Interviewer: The target is a probable chorismate pyruvate-lyase from Gammaproteobacteria, and the design is a 93-residue minibinder.

Target: MCSFLLLSARCKLQTEHFHWHSYRRVPSSFIPRVWQSWVLDAGSLTKRLQQASNGSFKVRVKAQQYAKPTMSERRALNLSIGRYALIREVDLLCHDKVWVSARSVIPLHSLVGKERQLKCLGSKPLGAFLFASRSMKREAIQLTRTSGGNQPTYARRSVFRLHNKPLLVAEKFHTSVIHHS

Starting design: MTILSGSSFKSVLRKAISYLKNLDPDKKLIVALVEEVNGKKFQVAPYKNISASRLLDMAEAILDEVDDDDDDDSKYHVYILSASKGELEVEVN

How does it sit?

Designer: Every structure and binding effect here is computed, not measured. The binder's third strand lies against the target's Q65 and Y66, and its second helix covers the target's Y84 and L108. Binder E35 and F42 touch target C120, while E35, D69 and D71 pair with the target's basic K119 and R116. This design is our first reference, and a mutant takes over only by improving on it.

Interviewer: After E to N at position 35 and Y to R at 76, does the binder bind more or less avidly?

Designer: Far less avidly, the prediction says. These strand residues lose a salt bridge and a hydrogen bond, respectively, to target K119. Arginine may also be unwelcome near that lysine, but the substitutions' effects cannot be separated.

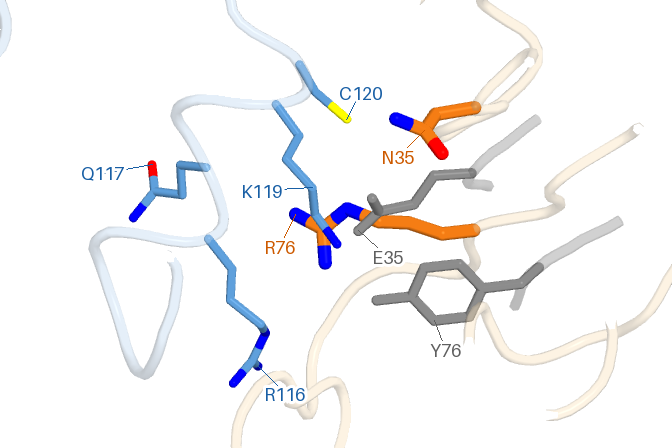
E to N at 35 and Y to R at 76 near target K119 and C120, with old side chains gray, new ones orange and target residues blue. Dashes in these pictures mark polar contacts in a single prediction; a bond that most other predictions lack is treated as absent in the text.

Interviewer: What does A to Y at position 45 do to the strength of the complex?

Designer: Weakens it, as modelled. This third-strand alanine only grazes target Q64 and Q65. Tyrosine packs on Q64 and makes a backbone hydrogen bond with it, but the binder shifts and its D71 loses the salt bridge to target R116. The ring may be too bulky.

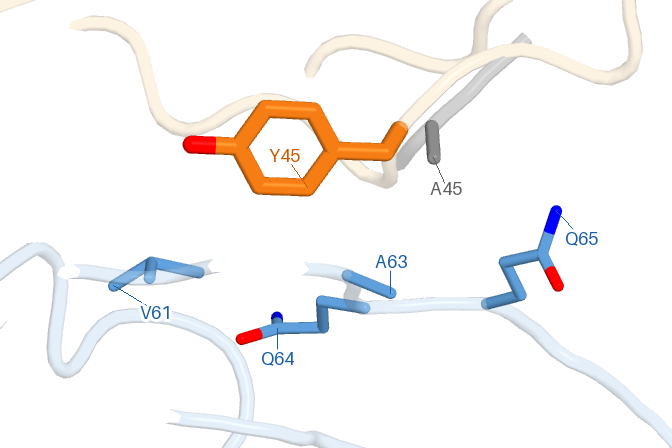
A to Y at 45 beside target Q64 and Q65.

Interviewer: Might E to R at position 35, with D to N at 71, make this a weaker binder?

Designer: Not weaker, just about equivalent in the prediction, so the reference stays. The salt bridges to target K119 and R116 both go, though R35 still touches target C120. Neither pairing seems essential.

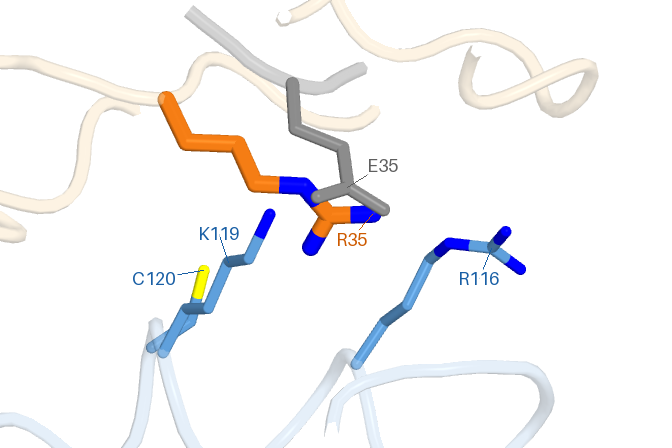
E to R at 35 near target R116, K119 and C120.

Interviewer: Does M to Q at position 58 compromise binding relative to the reference?

Designer: Yes, predicted binding falls sharply. Both side chains pack on target Y84 from the second helix, but with glutamine, neighboring binder I62 loses target L108. A polar amide probably suits this aromatic patch less than methionine does.

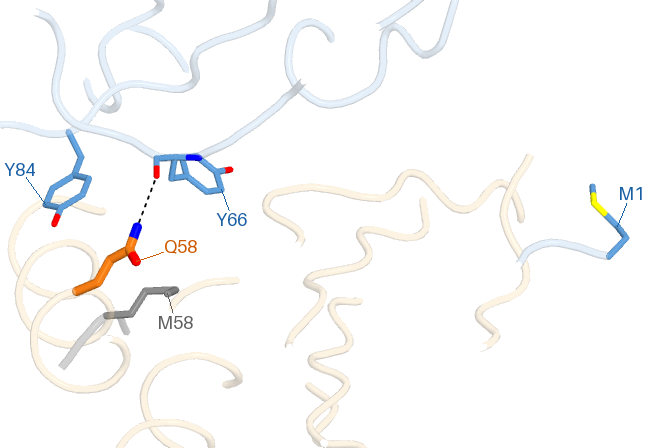
M to Q at 58 beside target Y66 and Y84.

Interviewer: Do N to P at position 49 and R to Q at 54 damage the interface?

Designer: Yes, computed binding suffers. Neither the loop position nor the helix position holds the target, before or after. Yet the binder moves, losing hydrogen bonding to target Q65 and D71's pairing with target R116. Proline might constrain the loop, but the contacts leave the cause open.

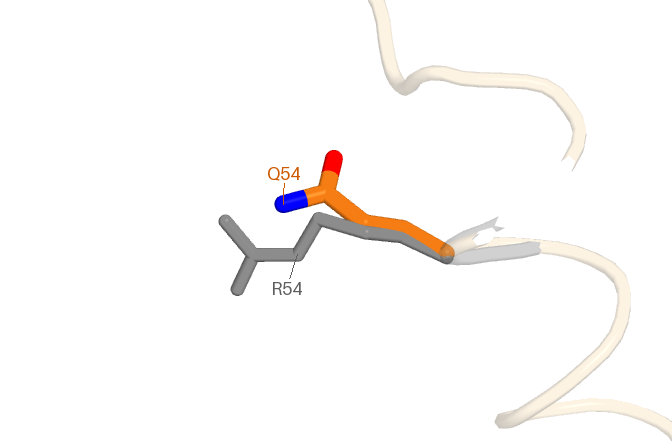
R to Q at 54, with the old binder laid onto the new pose and no target residue close enough to draw.

Interviewer: After F to W at position 42, is binding more or less avid?

Designer: Less avid, the model suggests. Both rings pack on target C120 from the third strand, but with tryptophan the binder shifts and its D71 leaves target R116. The larger ring may not fit the original arrangement.

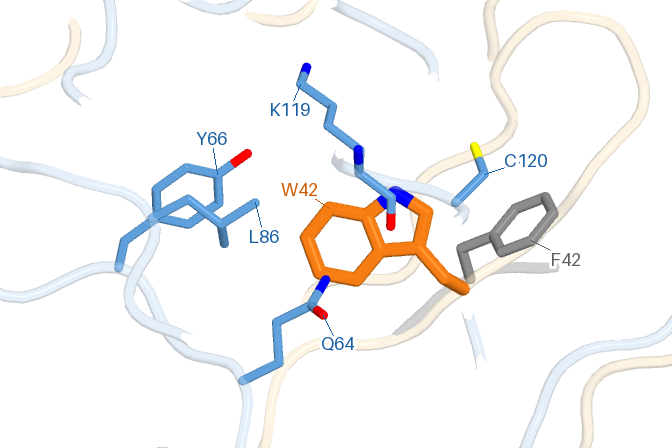
F to W at 42 near target K119 and C120, with the old binder laid onto the new pose.

Interviewer: What does K to T at position 48 do to the complex?

Designer: Strengthens it, by prediction, and this mutant becomes the reference. The loop lysine has no lasting contact, whereas threonine rests on target S8 and A9, perhaps because a short, neutral side chain nestles more easily. Binder E65 also gains a salt bridge to target R83, while binder D71 and Y76 lose their partners.

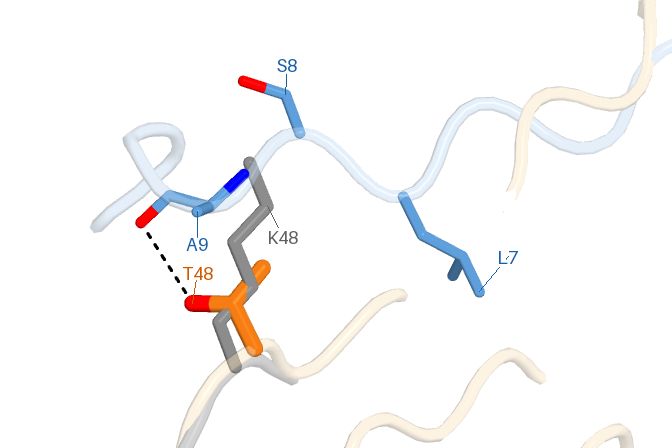
K to T at 48 beside target L7, S8 and A9, with the old binder laid onto the new pose.

Interviewer: I wonder whether K to R at position 41 and I to V at 62 make it a weaker binder.

Designer: Yes, weaker in the prediction. Position 41, on the third strand, has no firm contact either way. In the helix, I62 spans target Y66, Y84 and L108, and the shorter valine misses Y66. That lost packing is a plausible cause, though the substitutions come together.

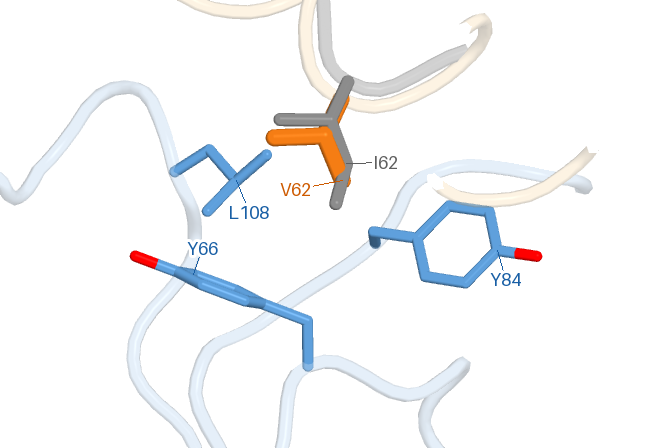
I to V at 62 among target Y66, Y84 and L108.

Interviewer: Does Q to A at position 43 compromise binding?

Designer: No, it is expected to roughly match the reference, which stays. This strand glutamine packs on target L5, which alanine only brushes. Binder V92 picks up L5, possibly compensating.

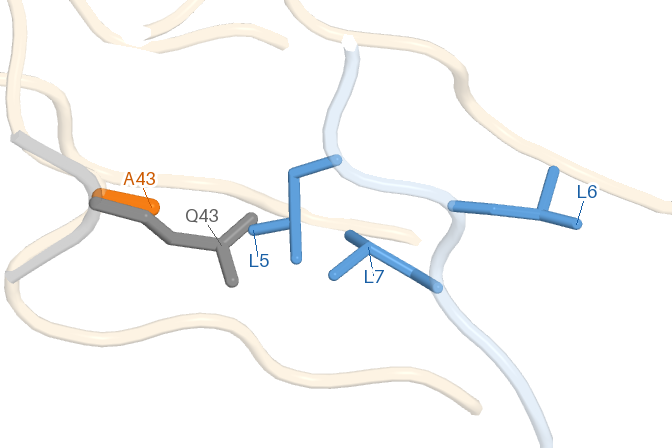
Q to A at 43 beside target L5, L6 and L7.

Interviewer: Can you tell me whether A to I at position 45 and V to A at 92 damage the interface?

Designer: Yes, modelled binding suffers badly. In this reference A45 packs on target Y66. Isoleucine adds target Q65, but binder V44 loses Y66, suggesting crowding. The loop substitution at 92 removes only a faint touch on target F4 and L5, though it may contribute.

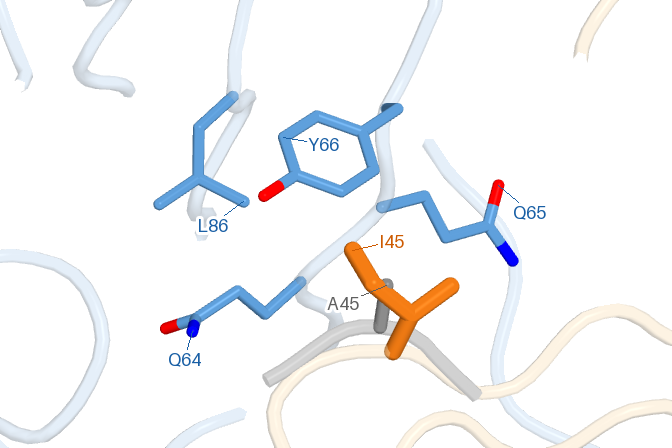
A to I at 45 beside target Q64, Q65 and Y66.

Interviewer: After V to T at position 34 and A to V at 45, does it bind more or less avidly?

Designer: Much less avidly, as computed. Valine also adds target Q65, while binder contacts with target S8, L108 and G113 disappear. Position 34 holds no target residue either way, though a polar group could unsettle its strand. Still, every larger residue tried at 45 comes with a predicted loss, hinting at limited room.

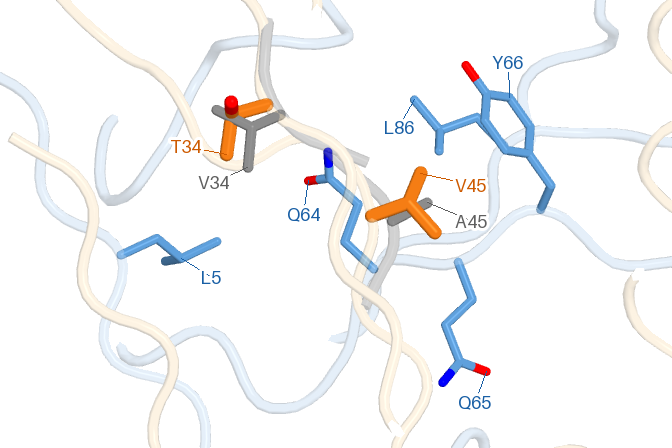
A to V at 45 and V to T at 34, with target L5, Q64, Q65 and Y66.

Interviewer: What do Q to E at position 43 and P to S at 46 do to the strength of the complex?

Designer: They strengthen it in the prediction, and join T48 in a new reference. Glutamate gives up packing on target L5 and lies loosely near target R10 and K119, where negative charge may help. Serine keeps the hydrogen bond to target Q65 and adds a backbone one with Q64; unlike proline, it has a backbone NH to offer. Neither substitution can take sole credit.

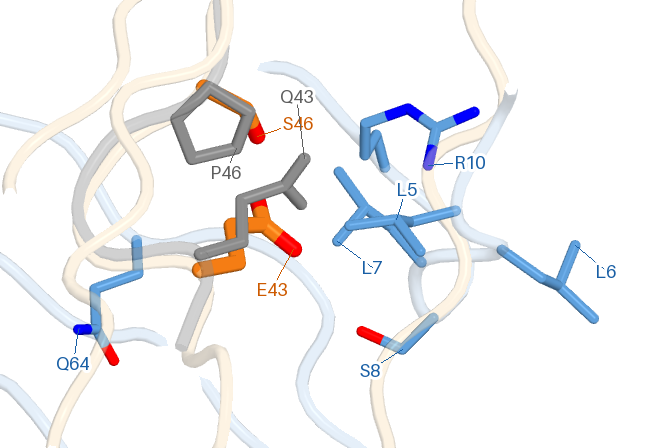
P to S at 46 and Q to E at 43 near target L5, R10 and Q64.

Interviewer: Would E to I at position 35 with Y to A at 47 make a weaker binder?

Designer: Yes, a weaker one is predicted. Isoleucine keeps target C120 but cannot pair with K119. The third-strand tyrosine packs on target Q65 and hydrogen-bonds to the Y66 backbone, and alanine does neither. Since an earlier mutant tolerates losing E35's charge, I suspect the missing tyrosine.

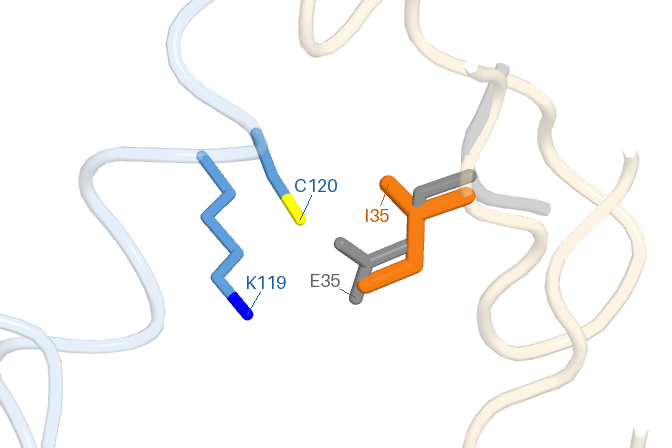
E to I at 35 beside target K119 and C120.

Interviewer: Does V to A at position 44 compromise binding relative to the reference?

Designer: No, predicted binding is about level, and the reference stands. Alanine loses valine's packing on target Y66 and K119 but keeps the backbone hydrogen bond to Q64, which may matter more. Binder D69 also gains a salt bridge to target R116.

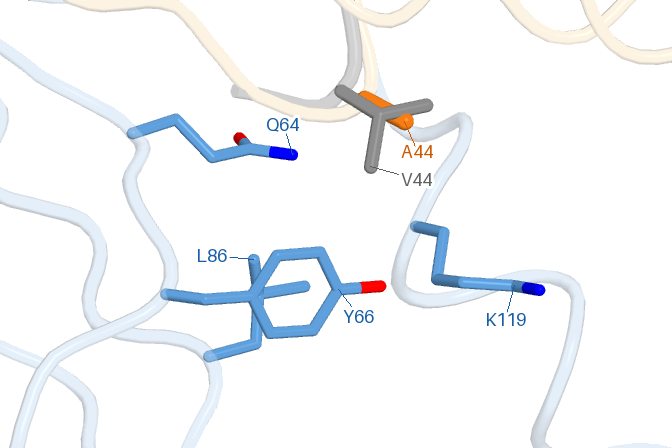
V to A at 44 near target Q64, Y66 and K119.

Interviewer: Does E to F at position 87 damage the interface?

Designer: No, computed binding holds, without displacing the reference. This loop glutamate has no stable partner, and phenylalanine merely skims target L6, probably burying too little surface to help.

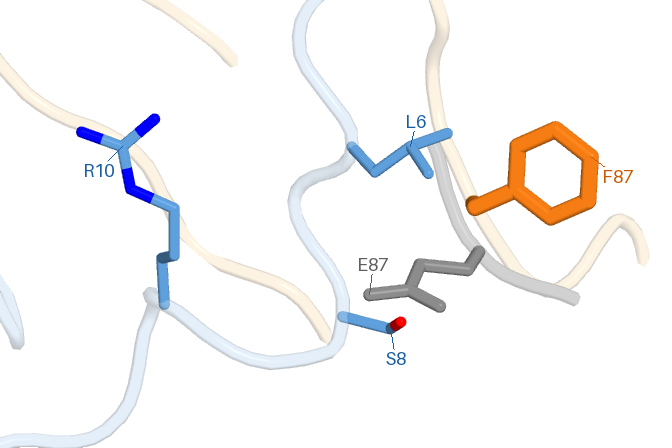
E to F at 87 near target L6, S8 and R10.

Interviewer: After E to A at position 35, is binding more or less avid?

Designer: Apparently neither; predicted binding looks unchanged. Alanine drops the salt bridge to target K119 and hardly reaches C120, but binder D72 pairs with K119 instead. Nearby acids may be able to stand in for one another.

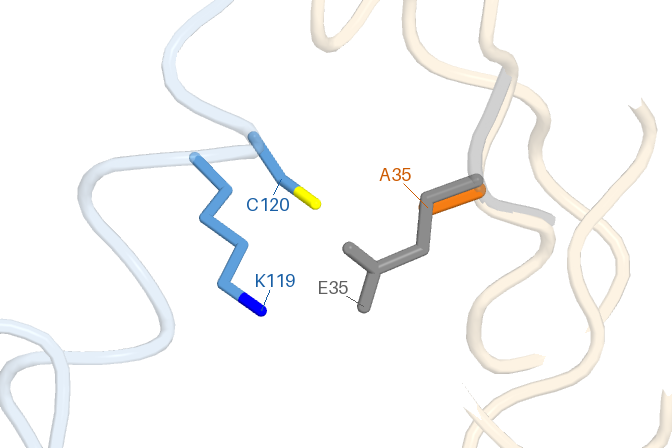
E to A at 35 beside target K119 and C120.

Interviewer: Which design comes out best?

Designer: The one carrying Q to E at 43, P to S at 46 and K to T at 48. Its modelled interface is confident, and it is predicted to bind far better than the start.

Final design: MTILSGSSFKSVLRKAISYLKNLDPDKKLIVALVEEVNGKKFEVASYTNISASRLLDMAEAILDEVDDDDDDDSKYHVYILSASKGELEVEVN

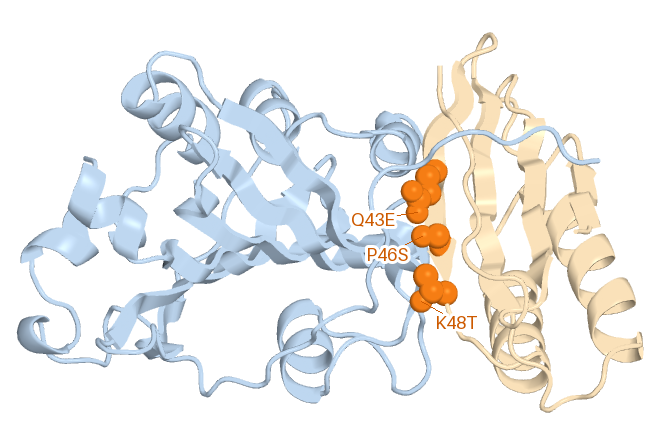
The final complex, with the target pale blue, the binder pale orange and side chains that differ from the start as orange spheres.

Interviewer: What does this target want from a binder?

Designer: The predictions favor a strand that hydrogen-bonds along target Q64 to Y66, with a small alanine at binder position 45 and, probably, serine at 46 and tyrosine at 47. They favor hydrophobic helix residues, M58 and apparently I62, over target Y66, Y84 and L108, and phenylalanine at 42 against target C120. Threonine beats lysine at 48. Acidic residues pair with target R116 and K119, though the individual salt bridges look replaceable. The things to avoid are extra bulk at 42 or 45, a polar amide at 58 and, less certainly, trimming 47 or 62.